# A nanobody against a ribbon-helix-helix protein

A surface that mixes charged and nonpolar side chains poses two problems at once. A binder must cover the greasy parts closely enough to exclude water, yet compensate any charge that it strips of water in doing so. The mostly helical site considered here, on a ribbon-helix-helix domain-containing protein from Alphaproteobacteria, is such a surface.

Target sequence: MTETPVHSNSSITKRSIYISGHRTSISLETAFWIKLKEICTDKGVSINECITQIDNRRIHKSEPNLSSAIRVFILNYIQKNNLSK

Starting nanobody (VHH): QVQLQESGGGLVQAGGSLKLSCTASGLTSSIAAMGWFRQIARKKREFVASIGIRNGRTNYLDSVKGRFIISRDDAKNTLYLQMNSLKPEDTAVYYCAADEFFFPITKPSDDNYWGQGTQVTVSS

Computed backbone of the complex, before any changes:
């Protein structure tokens, strides 16, 4: 048996990213980070650009936390794709 | 949710021009990008051009750069493709597409909104 868990899907990692001309920090569970990367790859968009677009879209939303906005975006994305199947 | 309707296709001689239109209706406030794809029978849809709704940035297939111009009229929720210097190789069904989540649109995807298509035929 070979088990090499470095991070669980629920482990939170803080990441520094550059968006909108400044650095900011996001904290995401590994499962959300992996899914975000998959979505970005499928759409041909870099992860910094993807997060920038999520950040720009929430200006008129009730979501003040960027990490929370990313999680909600992923949920909405997955839900739309499931409905279209 | 979002409905897309293309128009403006037809038959044109090589070297000629056509202008395609795509009107969006329904829940259009959430659209991040729009674009044009084209399809020759039994082939996959090929990216032609896209435009970001908020930033106006445009992307083009290399073979149409300088000949095709994508634009949008915000007041009419209408996307345009001005096609100049048309070649027989441009013959295809042209589809309008919208992406709710991202720009640019450079890959066809089942999660995009699609119009029904309009035929463009360029005779030699």
């Amino acid at each position: 048996m070979t088990e090499t868990p470095v991070h669980s899907n629920s482990s939170i990692t803080k990441r520094s990213i550059y968006i909108s001309g400044h650095r900011t920090s996001i904290s995401l569970e590994t499962a959300f980070w992996i899914k975000l990367k998959e979505i970005c790859t499928d759409k041909g968009v870099s992860i910094n650009e993807c997060i920038t677009q999520i950040d720009n879209r929430r200006i008129h939303k009730s979501e003040p936390n960027l990490s929370s906005a990313i999680r909600v975006f992923i949920l909405n994305y997955i839900q739309k794709n499931n409905l279209s199947k | 949710q979002v409905q897309l309707q293309e128009s403006g296709g037809g038959l044109v001689q090589a070297g000629g021009s056509l202008k395609l239109s795509c009107t969006a209706s329904g829940l259009t406030s959430s659209i991040a990008a729009m674009g044009w794809f084209r399809q020759i029978a039994r082939k996959k849809r090929e990216f032609v051009a896209s435009i970001g709704i908020r930033n106006g940035r445009t992307n083009y297939l290399d073979s149409v750069k300088g000949r095709f111009i994508i634009s949008r009229d915000d007041a009419k929720n209408t996307l345009y493709l001005q096609m100049n210097s048309l070649k027989p190789e441009d013959t295809a069904v042209y589809y309008c597409a919208a992406d709710e989540f991202f720009f640019p649109i450079t890959k066809p995807s089942d999660d995009n909104y699609w119009g029904q298509g309009t035929q463009v035929t360029v005779s030699s």

All structures and outcomes here come from computer prediction, and none has been measured experimentally. Residues are numbered sequentially along each chain, without an antibody numbering scheme.

The starting nanobody works mainly through its CDR3 loop. Its F101 lies against target F73, Y77 and K80, and its F102 against target I39, K43, C50 and F73. Binder D99 and D111 form salt bridges with target K43, and binder E100 forms one with target K80. Each variant is built on the current lead, initially this design, and compared with it. Substitutions always refer to the binder and lie in CDR3 unless noted.

## CDR3 and the target's aromatic patch

F101R is predicted to be damaging. The original ring rests on target F73, Y77 and K80 while its backbone hydrogen-bonds to target R57. With arginine, the complex cannot be modelled reliably. A positive charge is probably a poor substitute for a ring in a patch flanked by basic residues.

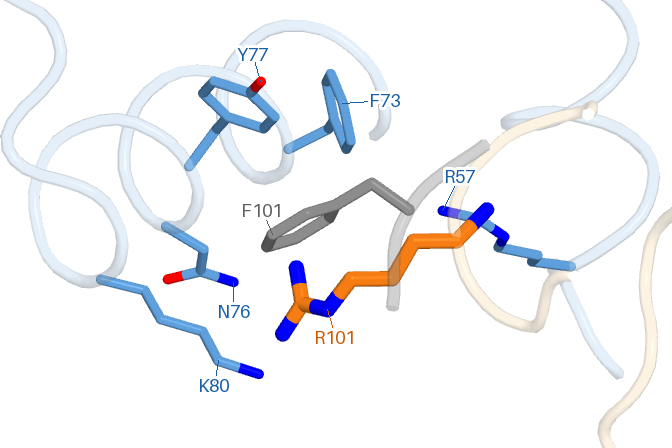
F101R near target R57, F73, N76, Y77 and K80, with the old side chain gray, the new one orange and target residues blue. Dashes in these pictures mark polar contacts in a single prediction; a bond that most other predictions lack is treated as absent in the text.

K107R is predicted to be tolerated, ranking about level with the current lead. The lysine only grazes target T41 and D42, whereas arginine hydrogen-bonds to the T41 backbone and lies against G44. These added contacts bring no clear benefit, so K107 stays.

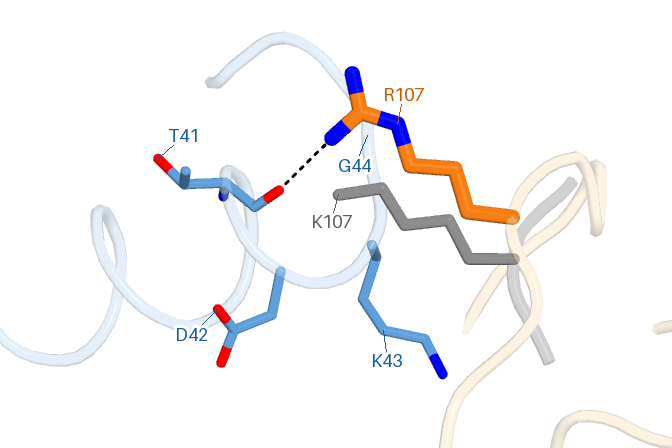
K107R beside target T41, D42, K43 and G44.

R54Y/E100K/F102L/D111W underperforms in silico and yields no dependable binding geometry. It replaces a CDR2 arginine that hydrogen-bonds to the target N56 backbone, shrinks the side chain at 102 and removes acidic partners of target K43 and K80. Placing a lysine opposite K80 looks unfavorable, but the substitutions cannot be judged separately.

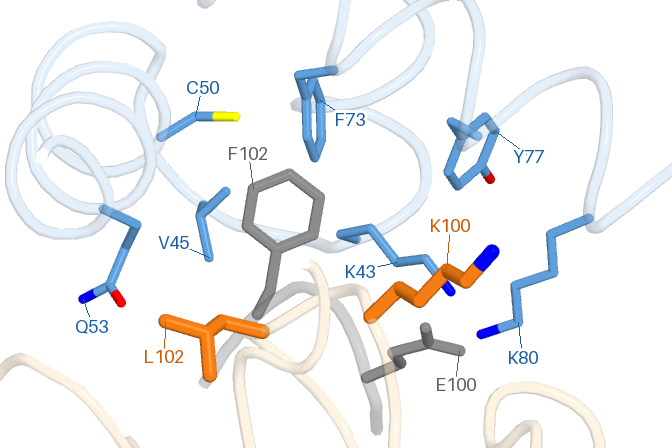
F102L and E100K with target K43, V45, C50, Q53, F73, Y77 and K80.

With D111Y alone, predicted affinity decreases. The aspartate bridges to target K43 and hydrogen-bonds to Y77, while its backbone bonds to K80. The tyrosine variant has no trustworthy placement, suggesting that a bulky neutral ring cannot stand in for this compact carboxylate.

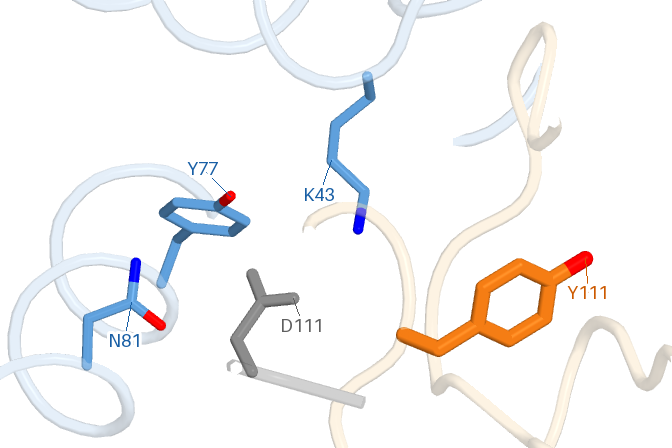
D111Y laid onto the earlier design's pose, near target K43, Y77 and N81.

F101W improves the modelled interface and becomes the current lead. Tryptophan keeps the backbone hydrogen bond to target R57 and the contacts with F73, Y77 and K80, and it also reaches N76. Next door, binder F102 exchanges target I39 for I54. The larger indole probably covers the patch more completely while keeping the aromatic character that arginine lacks.

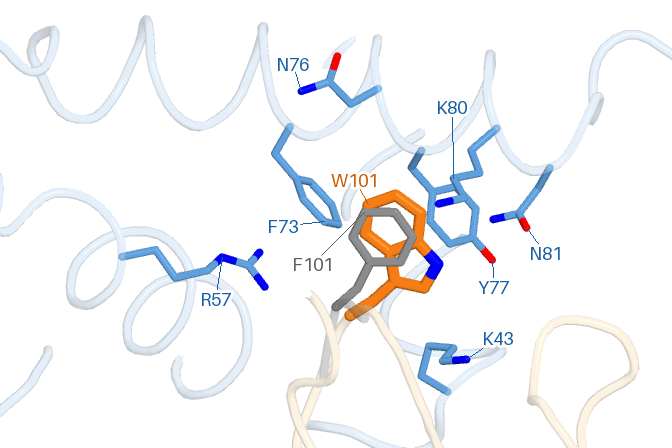
F101W among target K43, R57, F73, N76, Y77, K80 and N81.

## The Q53 edge and the flanks of CDR3

Under F103L, the modelled interface deteriorates sharply, leaving no convincing arrangement of the chains. In the current lead, this residue's only steady contact is a backbone hydrogen bond to target Q53. Leucine could make the same bond, so the contacts do not explain the loss.

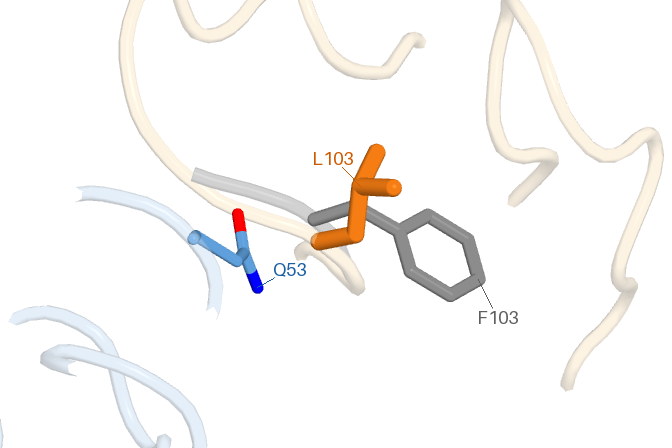
F103L next to target Q53.

F103H/P104W/D111W/N112Y is predicted to be severely damaging. In the current lead, residue 103 bonds to target Q53, P104 skims K43 and V45, D111 engages K43 and Y77, and N112 hydrogen-bonds to K43. The variant cannot be positioned with confidence. Lost polar partners, added bulk and removal of a loop-constraining proline may all contribute.

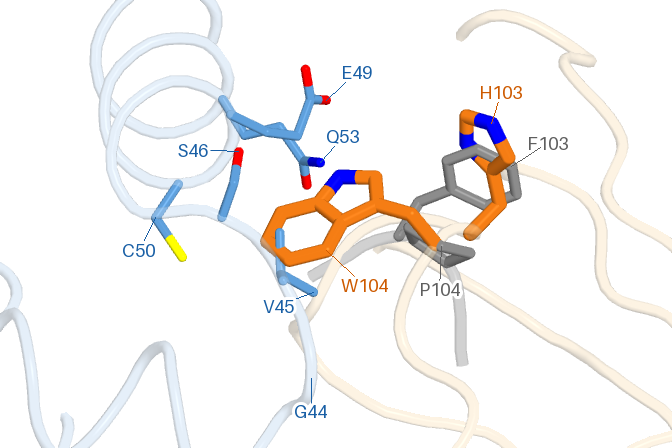
P104W and F103H laid onto the earlier design's pose, near target G44, V45, S46, E49, C50 and Q53.

R54G/D99E/F103E/Y113W outperforms the current lead in silico, and the whole set is carried forward. In CDR2, glycine removes an arginine that now sits against target R57, plausibly relieving repulsion. E99 keeps the salt bridge to target K43 and also lies along its side chain. E103 preserves the backbone bond to Q53, so that bond needs no ring. W113 makes no lasting contact, where tyrosine brushed K80. Elsewhere, binder D111 gains a hydrogen bond to target N81, and binder N112 loses its bond to K43. No single substitution can be credited.

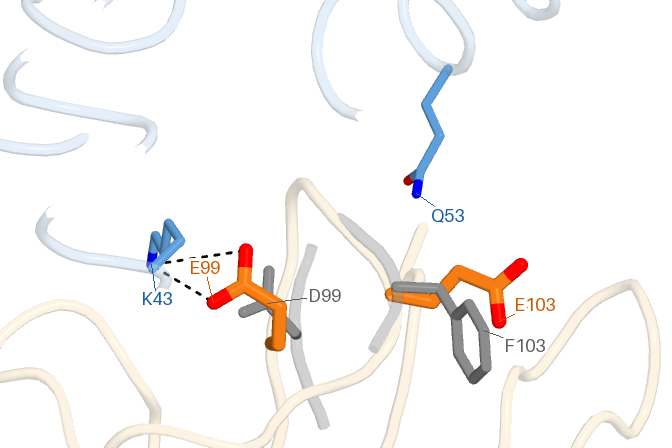
F103E and D99E with target K43 and Q53.

## The rim around target D42 and K43

Predicted affinity decreases steeply with S109K. The serine hydrogen-bonds to target D42, and although lysine might seem a natural partner for an aspartate, no reliable complex emerges. The long cationic chain may not fit where a small hydroxyl does, or it may come too near target K43.

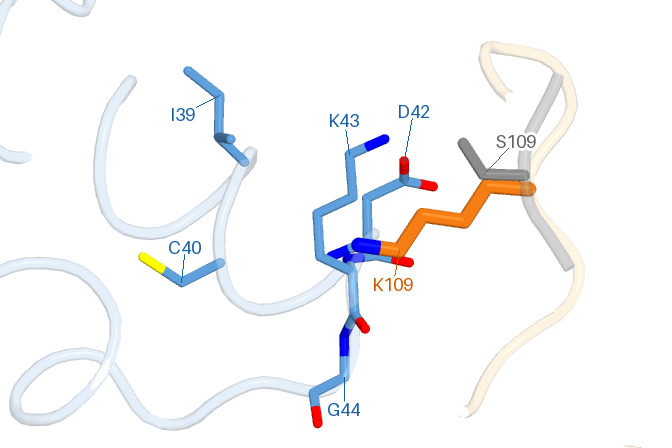
S109K laid onto the earlier design's pose, near target I39, C40, D42, K43 and G44.

F102L/E103G/K107N/D111I underperforms in silico, and the nanobody shifts on the target. L102 retains target C50 and F73 but trades Q53 and I54 for K43, V45 and Y77. G103 still makes the backbone bond to Q53. N107 gives up the lysine's contacts with T41, K43 and G44, and I111 gives up the aspartate's with K43, Y77 and N81.

Binder E100 also exchanges its salt bridge to target K80 for a backbone hydrogen bond, and binder E99 no longer lies along K43. New salt bridges join binder R57 to target E49 and binder D110 to target K43, but apparently do not make up for the losses.

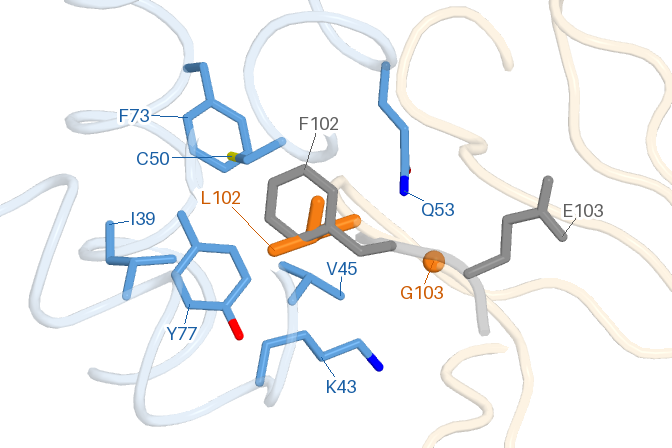
F102L and E103G with target I39, K43, V45, C50, Q53, F73 and Y77.

K107Y is predicted to be highly damaging. In the current lead, the lysine hydrogen-bonds to the target T41 backbone and rests against K43 and G44. With tyrosine, the binding geometry becomes uncertain. Since arginine is tolerated in the starting design, this position seems to prefer a long, flexible, positive side chain, which suits backbone carbonyls at the end of a helix.

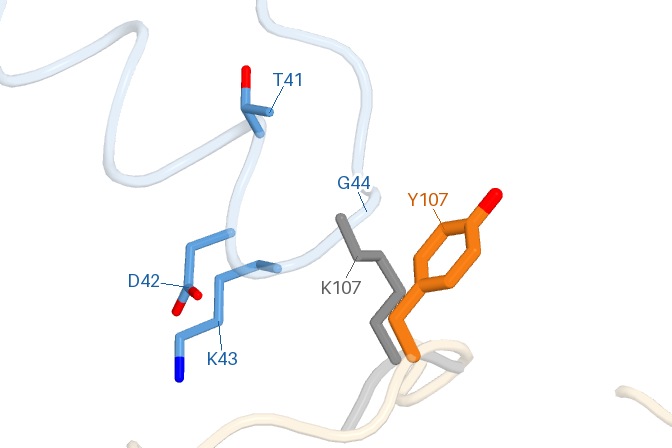
K107Y laid onto the earlier design's pose, beside target T41, D42, K43 and G44.

## The face around target Y77 and K80

The modelled interface deteriorates markedly with E100Q. Glutamine still lies against target K80, but the salt bridge becomes a neutral hydrogen bond, and binder F102 loses contact with target I54. Because glutamate and glutamine have almost the same shape, the negative charge is probably what matters.

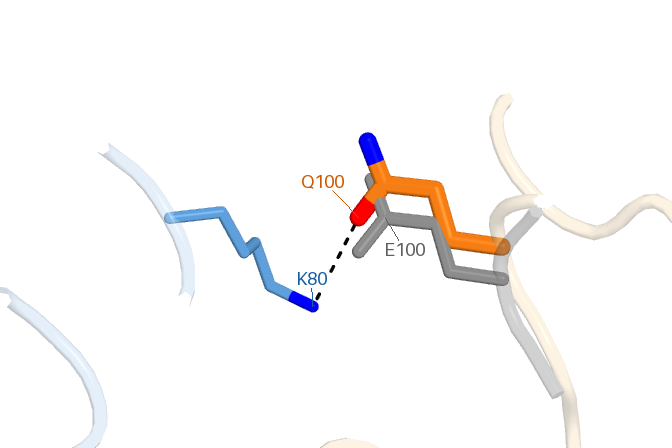
E100Q facing target K80.

W101F, which restores the starting residue, underperforms by a wide margin in silico. Tryptophan spans target F73, N76, Y77 and K80, whereas the phenylalanine variant has no well-defined placement. Phenylalanine does support a modelled complex in the starting design, so the current lead may depend more heavily on the larger ring.

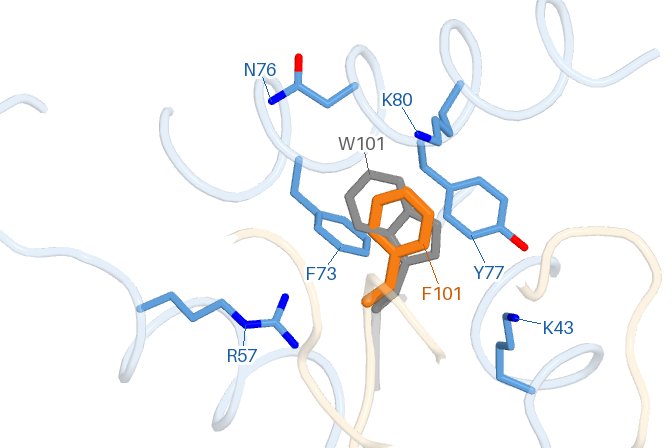
W101F among target K43, R57, F73, N76, Y77 and K80.

With E100L/K107M/S109G/D111E, predicted affinity decreases greatly and no credible complex is modelled. The substitutions remove the carboxylate facing target K80, the amine near T41 and the hydroxyl bonded to D42, and they lengthen the acid that meets K43, Y77 and N81. Losing the charge at 100 could be enough, as E100Q suggests, so little can be concluded about D111E itself.

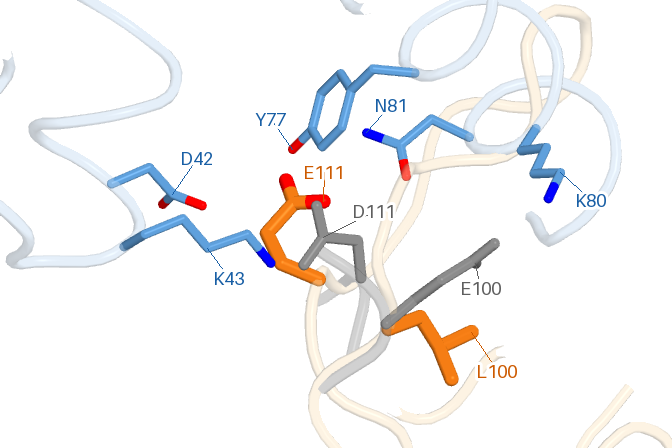
D111E and E100L laid onto the earlier design's pose, near target D42, K43, Y77, K80 and N81.

## The middle of CDR3

F102L/E103M/T106I/N112V is predicted to be strongly damaging, with the nanobody's position left unresolved. In the current lead, F102 nestles against target C50, Q53, I54 and F73, and E103 makes the backbone bond to Q53. T106 only brushes K43 and G44, and N112 only K43. Every variant containing F102L fares worse, which hints that the ring matters, but none isolates it.

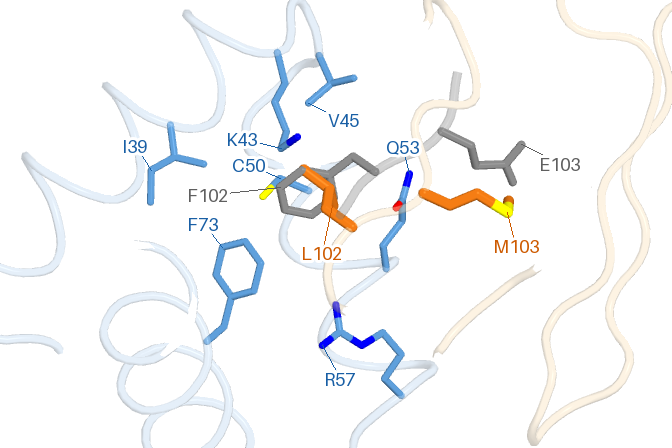
F102L and E103M with target I39, K43, V45, C50, Q53, R57 and F73.

I105L is predicted to be advantageous and is kept. Neither isoleucine nor leucine makes persistent contact with the target, although binder K107 gains a contact with target D42. Moving the side chain's branch point away from the backbone may let the loop settle differently, but direct contacts do not explain the gain.

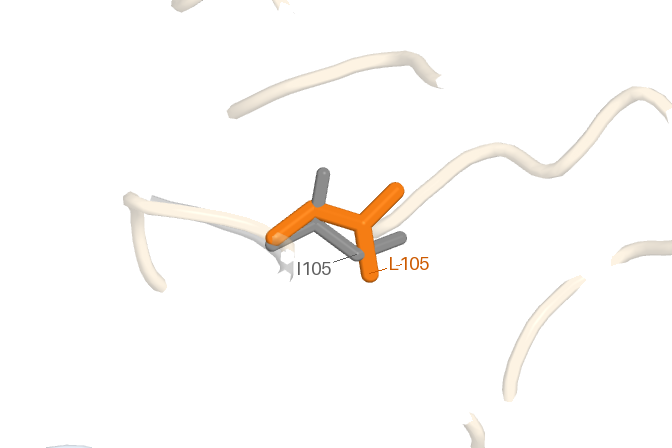
I105L, with no target residue close enough to be drawn.

## What the target wants from a binder

The best design overall carries R54G/D99E/F101W/F103E/I105L/Y113W. It far outperforms the starting nanobody in silico, although its predicted interface is only moderately confident.

Its sequence: QVQLQESGGGLVQAGGSLKLSCTASGLTSSIAAMGWFRQIARKKREFVASIGIGNGRTNYLDSVKGRFIISRDDAKNTLYLQMNSLKPEDTAVYYCAAEEWFEPLTKPSDDNWWGQGTQVTVSS

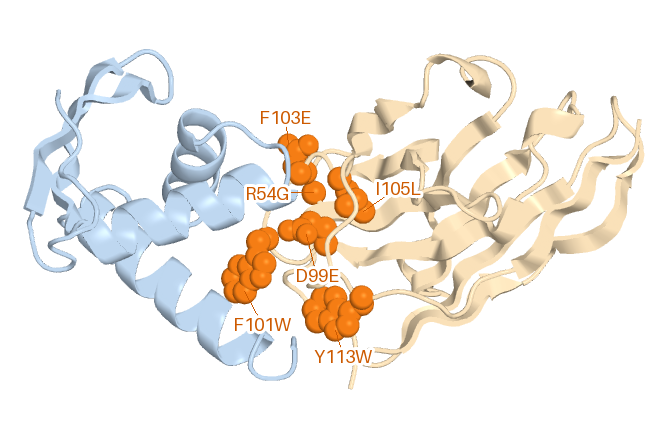
The whole final complex, with the target pale blue, the binder pale orange and the side chains that differ from the start as orange spheres.

The predictions favor an aromatic center in CDR3 with acids on either side. Binder position 101 does best as tryptophan, covering target F73, N76, Y77 and K80. Binder F102 fills the neighboring patch of target C50, Q53, I54 and F73, though the evidence for its ring is less direct. Glutamate at 100 pairs with target K80, while acids at 99 and 111 pair with target K43, and D111 also bonds to target Y77 and N81.

At the rim, the predictions favor a flexible cation at binder position 107 for the target T41 backbone and a small hydroxyl at 109 for target D42. Position 103 bonds to target Q53 through its backbone, and its side-chain preference remains unclear. Leucine is preferred to isoleucine at 105, apparently indirectly.

The changes to avoid, by the same predictions, are neutralizing binder E100, putting arginine or the smaller phenylalanine ring at 101, placing leucine at 103 or lysine at 109, and introducing tyrosine at 107 or 111.